# Substitutions in a minibinder against a core-binding domain protein

Target, the core-binding (CB) domain-containing protein of Schaedlerella arabinosiphila: MTVSRRCQMSKKDTALFWDTAHRYLDHYLKVIRQVSRHTIDSYRDCLNSFINYLDEVGHVSRKTISFHNFEKETLKRYQSWMVTERSLAPKTCNLRMTAIRALLEYAAQEYLWIMPFYTDAW

Starting binder, 90 residues: MPTFREILEYEEEHYSEDFALVVAFFEWVQQGGRGEEDVTDEILERVIRVLRRKYGRSLRLIKRQMRRFVRRYPGNRRFQRKMRKFLRRL

Predicted complex (target, then binder):
């Protein structure tokens, strides 16, 4: 596989992630499921916390992030880090993991290749 | 549109052999099976073994979702035959 083809695949995956996350929060939850603004803001904050973790600890920038970064071992490290490095309460950790799993569930309906990531997160 | 070999090479940069194989196979199915000669009976058997070993509790859901995507390509008879064989054995 050529370097140009690999770069195109990577850029496409990043665009897919942001497009999917925005559609999930701004359309699916808001318009389709009609959940409260408070719930949507809570899920956005939970997802941003994971995105910040990937950037600051995982060395995955917002320019390179994709659903590939939602792999089982990464989520396990995040869960551990929230407890050991941030001393977050169990309720907060559970809420953050719930938000991640919910995004993966939504994304797996749209993109078959996300199924293993969703399955591994549950 | 990348071939199965190209997808697998991409995923192998990120994951163990087994996980990369499964993800690449799912991407390939979603795209309608371009370059299906690269997806040999040996590859199909390897994917089945990994799915049964690691995702056994979720096989019913995985089959259902996979059928949804396979149905998008009714005109690709070789892909359809290959996927019928795969799903029957999974």
């Amino acid at each position: 596989m050529t370097v140009s083809r690999r770069c195109q695949m990577s850029k496409k995956d990043t665009a897919l992630f942001w497009d999917t996350a925005h559609r999930y929060l701004d359309h699916y939850l808001k318009v389709i499921r009609q959940v409260s603004r408070h719930t949507i803001d809570s899920y956005r904050d939970c997802l941003n916390s994971f995105i910040n973790y990937l950037d600051e600890v995982g060395h995955v920038s917002r320019k390179t992030i994709s659903f590939h970064n939602f792999e089982k071992e990464t989520l396990k490290r995040y869960q551990s880090w929230m407890v050991t490095e941030r001393s977050l309460a169990p309720k907060t950790c559970n809420l953050r993991m719930t938000a991640i799993r919910a995004l993966l569930e939504y994304a797996a309906q749209e993109y078959l290749w996300i199924m293993p990531f969703y399955t591994d997160a549950w | 549109m990348p071939t199965f070999r190209e997808i697998l090479e991409y995923e192998e940069e990120h994951y163990s052999e087994d996980f990369a194989l499964v993800v690449a196979f799912f991407e390939w199915v979603q795209q309608g099976g371009r370059g299906e000669e690269d997806v040999t009976d040996e590859i199909l058997e390897r994917v089945i073994r990994v799915l049964r070993r690691k995702y056994g509790r979720s096989l019913r859901l995985i089959k259902r979702q996979m059928r949804r995507f396979v149905r998008r390509y009714p005109g690709n008879r070789r892909f359809q035959r290959k996927m019928r064989k795969f799903l029957r054995r999974l």

The site takes in the target's N-terminal region (M1, R5, R6, M9, D13), its H68 and E71, and a largely hydrophobic stretch from Q109 to D120. Binder helix 1 lies against the N-terminal region, while helices 2, 3 and 4 gather around the hydrophobic stretch.

All structures here are predicted, and every binding outcome is inferred from them rather than measured. Each mutant is made from, and compared with, the incumbent, meaning the best design so far.

## 1. E11L and I62V

With E11L and I62V, the binder is predicted to bind far worse. In helix 1, E11 hydrogen-bonds to target H68, which leucine cannot do, and neighbouring E9 and Y10 also lose hold of target M1. Position 62 in helix 4 only grazes target M115 either way, so the loosening of helix 1 is the likelier cause. The starting design remains the incumbent.

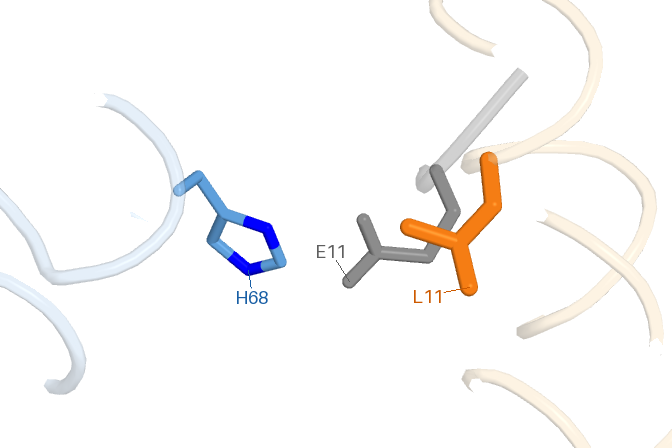
E11L beside target H68, with the old side chain in gray, the new one in orange and the target in blue. Only one of the repeated predictions is pictured each time, with dashes for its possible hydrogen bonds; a bond that most other predictions lack is treated as absent in the text.

## 2. Y10M and R68Q

The mutant carrying Y10M and R68Q is predicted to bind far worse. Methionine in helix 1 still meets target R6 and M9, but gives up the tyrosine's contact with M1 and hydrogen bond to D13. In helix 4, Q68 lacks the arginine's bond to the target Q109 backbone. Either loss could contribute, and neither substitution is kept.

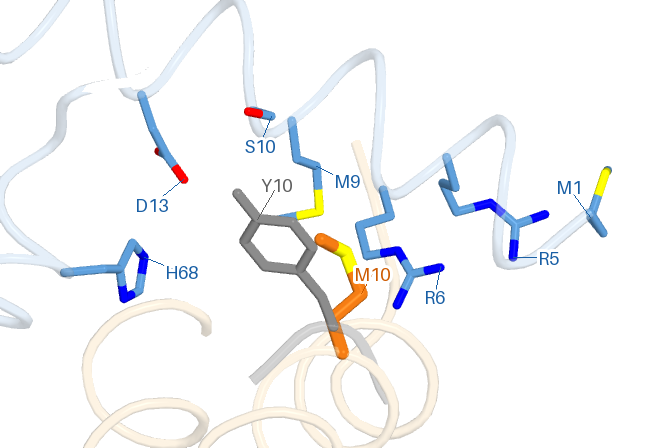
Y10M among target M1, R6, M9 and D13.

## 3. V29A and L61H

V29A and L61H together make predicted binding worse. Alanine in helix 2 falls short of target L112, which valine touches, and histidine in helix 4 keeps little of the leucine's contact with target M115. Both reduce nonpolar cover of the hydrophobic stretch, a plausible reason for the decline. The incumbent stands.

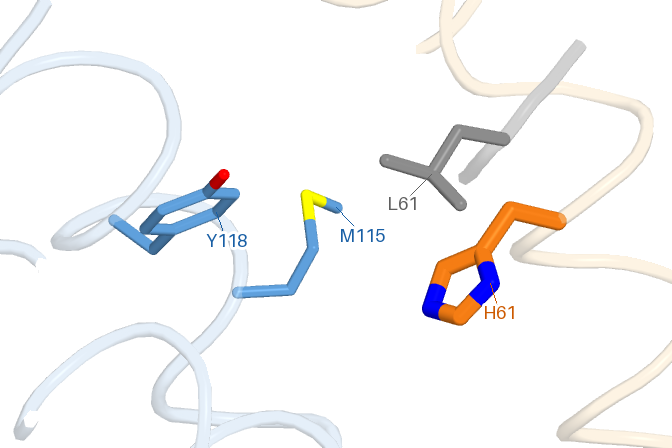
L61H near target M115 and Y118.

## 4. Y15L and Q30E

Combining Y15L with Q30E gives a mutant predicted to bind better. In the loop after helix 1, leucine stays against target H68 and F117, although the tyrosine's bond to the H68 backbone and its contact with E71 go. In helix 2, E30 keeps the glutamine's bond to the target L112 backbone, adds one to the W113 backbone and rests against L112 as well as Y111.

A carboxylate can accept hydrogen bonds from successive backbone NH groups, which may explain the gain, though neither substitution is tested alone. Both are carried forward in the new incumbent.

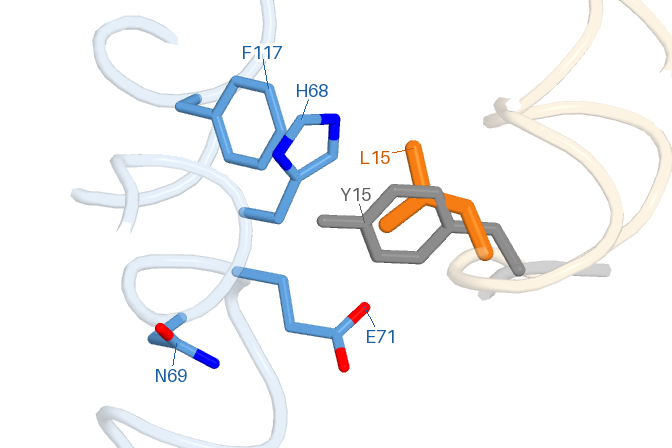
Y15L beside target H68, N69, E71 and F117.

## 5. E27D and V29A

Predicted binding is about the same with E27D and V29A, so neither is kept. In helix 2, the shorter aspartate still reaches target W113, while alanine retains only a trace of the contact with target L112. That contact appears dispensable here, hinting that L61H is the costlier part of mutant 3.

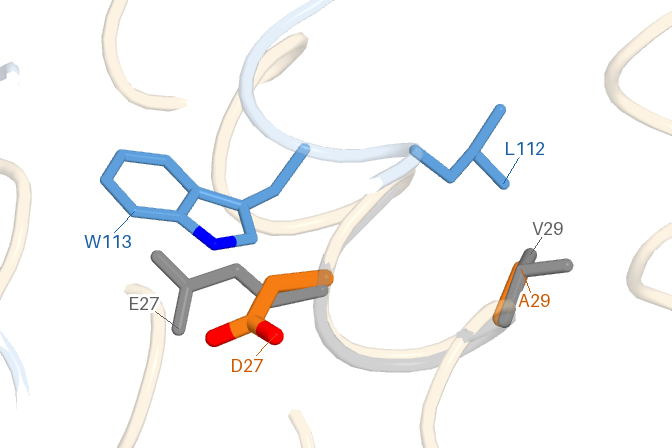
E27D and V29A with target L112 and W113.

## 6. E9Q and F26V

The E9Q and F26V mutant is predicted to bind worse and is set aside. The F26 ring in helix 2 spans target L112, W113, M115 and P116, whereas valine reaches only L112 and W113. In helix 1, Q9 loses the glutamate's bond to the target M1 backbone. An underfilled hydrophobic patch is a reasonable explanation, though the lost bond may matter too.

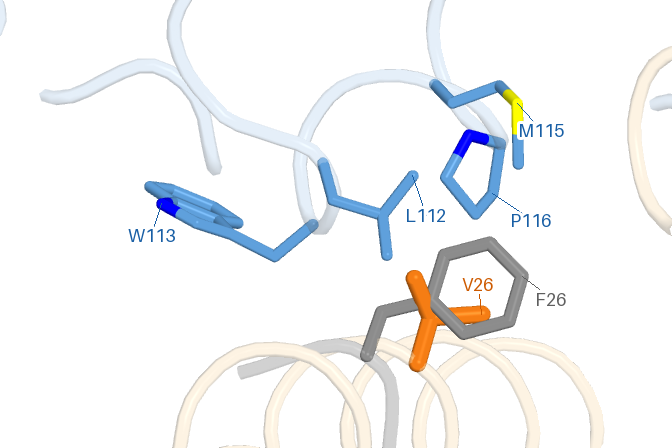
F26V among target L112, W113, M115 and P116.

## 7. E11A and E30Y

E11A paired with E30Y is predicted to bind worse. Alanine leaves target H68 without its helix 1 hydrogen-bond partner. Tyrosine still lies against target Y111 and L112 but lacks the glutamate's bonds to the L112 and W113 backbone. The missing polar interactions probably account for the result, and both glutamates stay.

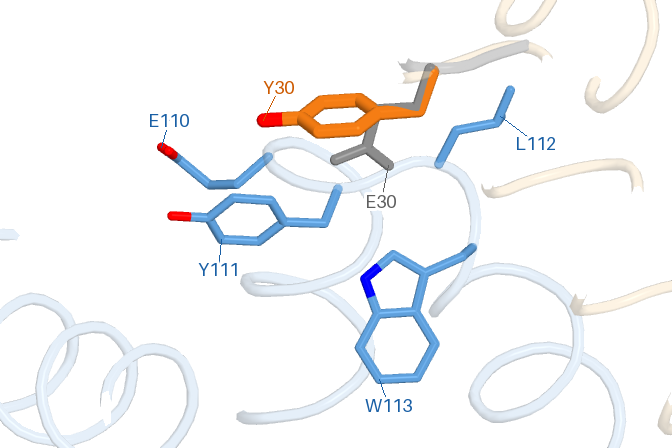
E30Y beside target E110, Y111, L112 and W113.

## 8. Y10G and E27S

After Y10G and E27S, predicted binding is far worse. The incumbent's Y10 nestles among target M1, R6 and M9 and hydrogen-bonds to D13 and the S10 backbone. Glycine offers none of this and tends to destabilize helices; binder E6, E9 and E11 lose their polar links too. S27 also draws back from target W113, but the damage along helix 1 looks greater. The mutant is dropped.

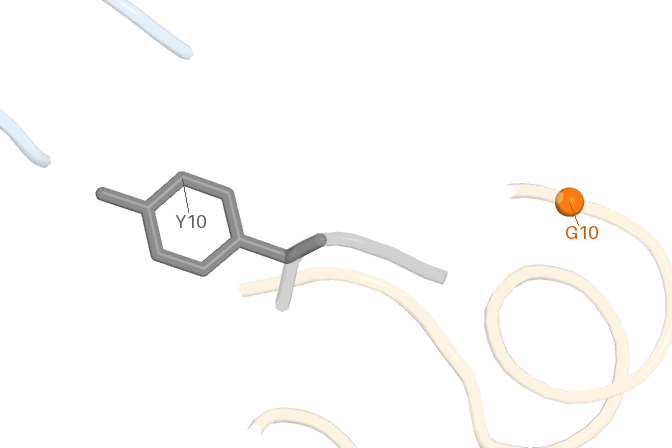
Y10G, with the incumbent superimposed on the mutant's pose.

## 9. V23L and L61F

V23L and L61F leave predicted binding essentially unchanged. Leucine in helix 2 adds target W113 to the valine's P116 and F117, and F61 reaches target Y118 as well as M115. Meanwhile binder L15 and V22 lose contacts, so the larger side chains may simply trade one area of packing for another. The incumbent holds.

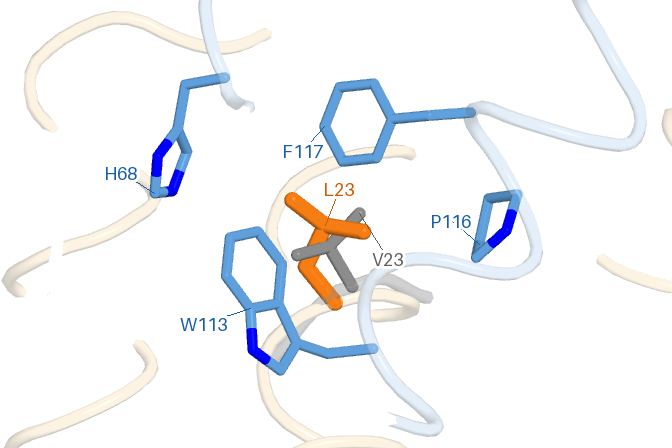
V23L near target H68, W113, P116 and F117.

## 10. Y55H and R68Q

With Y55H and R68Q, the mutant is predicted to bind about as well as the incumbent, which stays. Histidine in helix 3 replaces the tyrosine's hydrogen bond to target D120 with bonds to T119 and the D120 backbone, apparently a fair exchange. Q68 again loses the link to target Q109, this time at no evident cost, pointing to Y10M as the main problem in mutant 2.

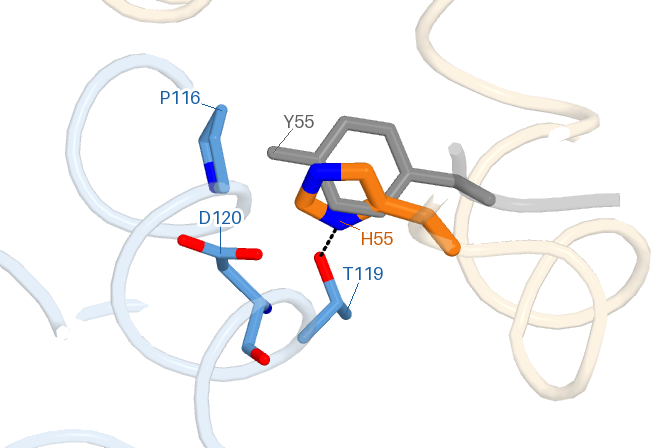
Y55H beside target P116, T119 and D120.

## 11. Y10K and E30L

Y10K and E30L yield a mutant predicted to bind far worse, and it is discarded. It cannot be placed reliably on the target, so no new contacts explain the result. On chemical grounds, lysine would bring a positive charge near target R6 in place of an aromatic ring, and leucine could not bond to the target backbone as E30 does.

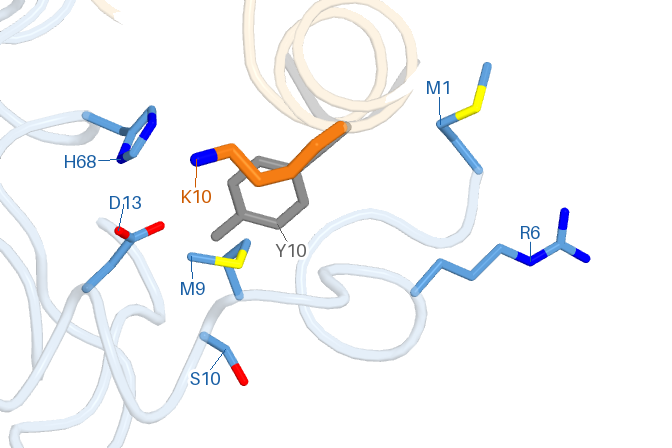
Y10K with target M1, R6, M9, S10 and D13.

## 12. F26W and Y55N

The combination of F26W and Y55N is predicted to bind far worse. Tryptophan keeps target L112, M115 and P116 but loses W113, while asparagine no longer holds target T119 or D120. Since histidine is tolerated at binder position 55, asparagine may lack the necessary reach or ring surface; the bulkier W26 may also fit poorly. Neither goes forward.

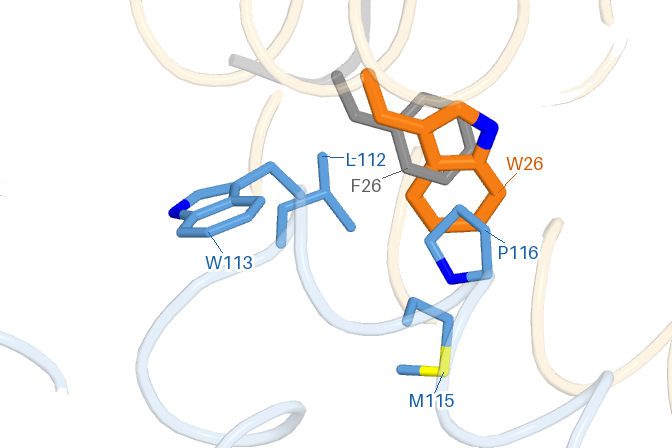
F26W among target L112, W113, M115 and P116.

## 13. E30Q and F69E

E30Q and F69E worsen predicted binding and are not retained. Restoring glutamine at position 30 removes the bond to the target W113 backbone. In helix 4, E69 loses the phenylalanine's contact with target Y111 and sets a charge against nonpolar L112. Both effects are plausibly unfavorable, and this mutant cannot separate them.

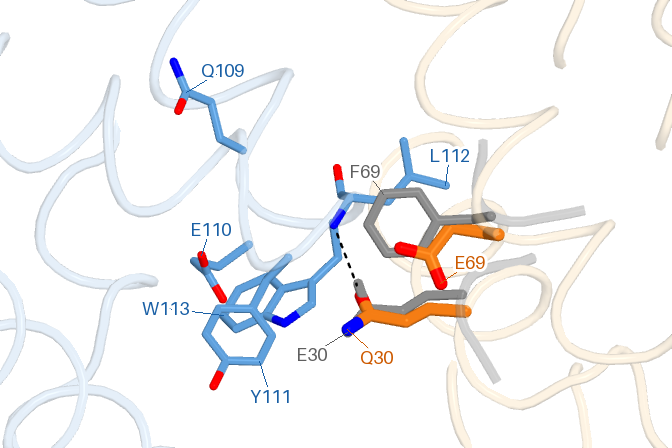
E30Q and F69E along target Q109 to W113.

## 14. M1L and F69I

M1L and F69I make no clear difference to predicted binding. The binder's first residue only brushes target R5 before and after. Isoleucine loses target Y111 but keeps a nonpolar contact with L112, suggesting that position 69 does not need a ring. The incumbent is unchanged.

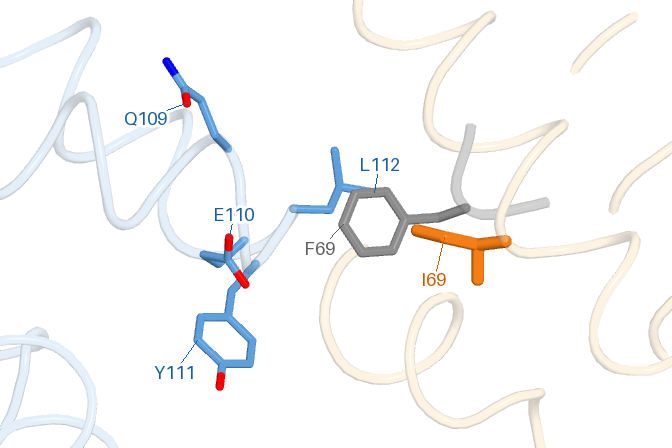
F69I near target Q109, E110, Y111 and L112.

## 15. V22T and V23D

When helix 2 takes V22T and V23D, the binder is predicted to bind far worse. Both valines touch target P116, and V23 also meets F117. The mutant's position on the target is too uncertain to read contacts from, but burying polar groups, especially a charged aspartate, against these nonpolar rings would probably be costly. The valines stay.

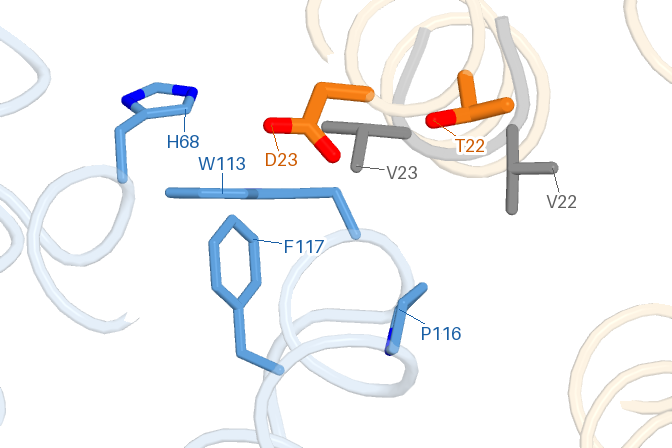
V22T and V23D with target H68, W113, P116 and F117.

## 16. I7L and F19K

The mutant with I7L and F19K is predicted to bind better. Lysine in helix 2 preserves the phenylalanine's contacts with target P116 and F117 and adds salt bridges to target E71 and D120. Its hydrocarbon stem and charged tip seem well suited to a hydrophobic patch with acidic edges.

Position 7 in helix 1 only skims target M9 with either residue, making F19K the likelier source of the gain, though it is not isolated. Both substitutions pass into the new incumbent.

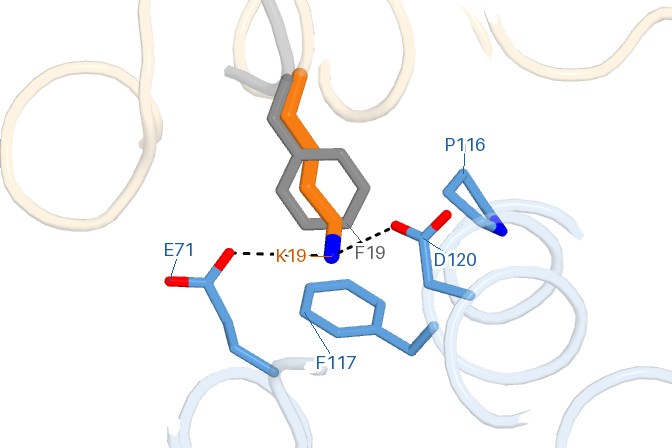
F19K among target E71, P116, F117 and D120.

## 17. Y10L and H14T

Y10L with H14T is predicted to bind worse than the incumbent. Leucine keeps contact with target M1, R6 and M9, but cannot make the tyrosine's hydrogen bonds to D13 and the M9 and S10 backbone. Further along helix 1, threonine loses the histidine's contact with target H68. Either loss could be responsible, and neither substitution is kept.

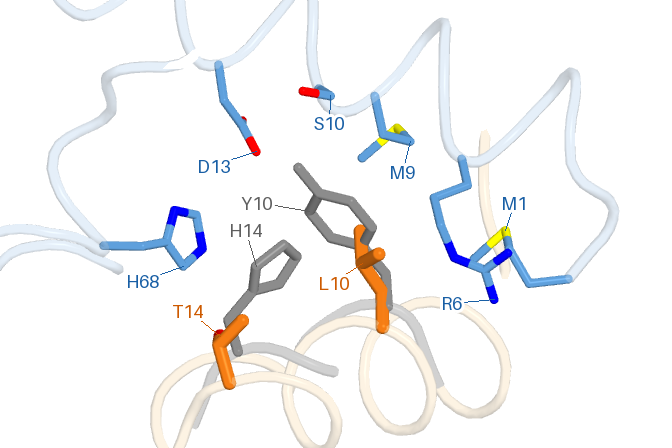
Y10L and H14T near target R6, M9, D13 and H68.

## 18. E6T and Y10L

Pairing E6T with Y10L also gives worse predicted binding. Threonine in helix 1 exchanges a salt bridge with target R5 for contact with target M1, and L10 again lacks the tyrosine's hydrogen bonds. As the substitution shared with mutant 17, Y10L is the leading suspect, although the salt bridge may contribute. The incumbent remains.

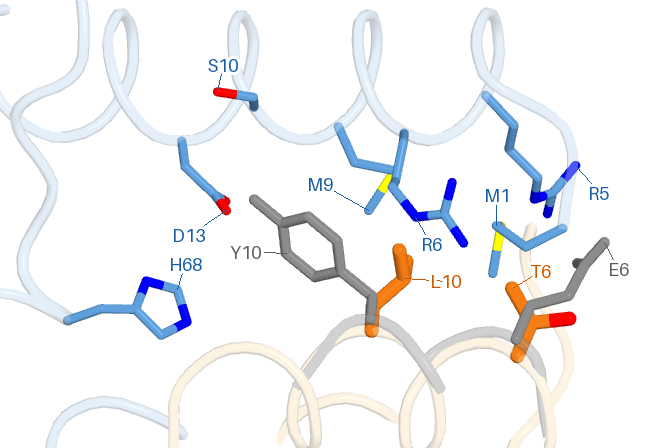
E6T and Y10L near target M1, R5, R6, M9 and D13.

## 19. H14T and F69V

With H14T and F69V, predicted binding stays roughly level, and the incumbent is retained. T14 makes only glancing contact with target H68 and E71, and V69 gives up the phenylalanine's contacts with target E110, Y111 and L112. Both positions appear secondary, which strengthens the case against Y10L in mutant 17.

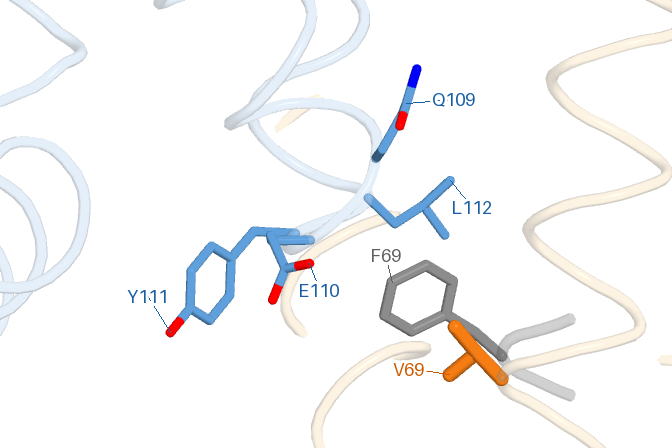
F69V with target Q109, E110, Y111 and L112.

## The final design

The best design overall is mutant 16: MPTFRELLEYEEEHLSEDKALVVAFFEWVEQGGRGEEDVTDEILERVIRVLRRKYGRSLRLIKRQMRRFVRRYPGNRRFQRKMRKFLRRL

It carries I7L, Y15L, F19K and Q30E. It is predicted to bind far better than the starting design, and its interface is modelled with confidence.

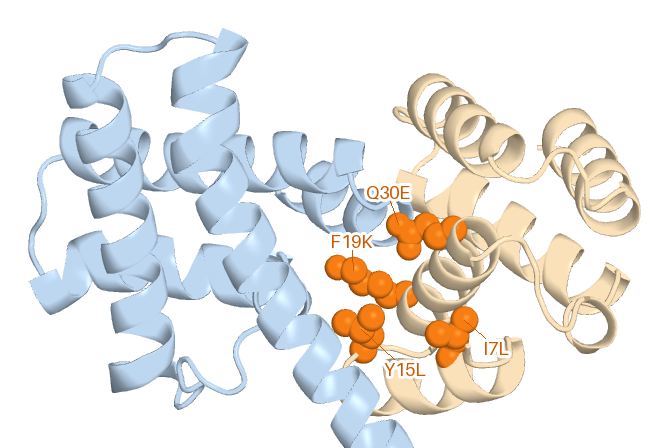
The final complex, with the target in pale blue, the binder in pale orange and the side chains that differ from the start as orange spheres.

## What this target wants from a binder

The predictions favor a hydrophobic centre surrounded by well-placed polar groups, although paired substitutions make each position's role an inference. At the centre, binder V23 and F26 cover target L112, W113, M115, P116 and F117. Valine or leucine suits position 23, phenylalanine is favored at 26, and leucine or phenylalanine at 61 covers target M115.

Around that centre, the favored binder has tyrosine at 10 for both packing and hydrogen bonds, and every mutant replacing it is predicted to bind worse. Glutamate at 11 engages target H68, and tyrosine or histidine at 55 reaches target T119 and D120. The predicted gains come with lysine at 19, bridging target E71 and D120, and glutamate at 30, bonding to the target backbone around L112, each accompanied by a leucine substitution (at 7 and 15 respectively).

Binder positions 14, 27, 29, 68 and 69 tolerate at least some change. The predictions argue against polar or charged residues facing the hydrophobic stretch at 22, 23 and 61, and possibly a charge at 69. They also disfavor resizing F26 and giving up the hydrogen bonds made at 10, 11, 30 and 55.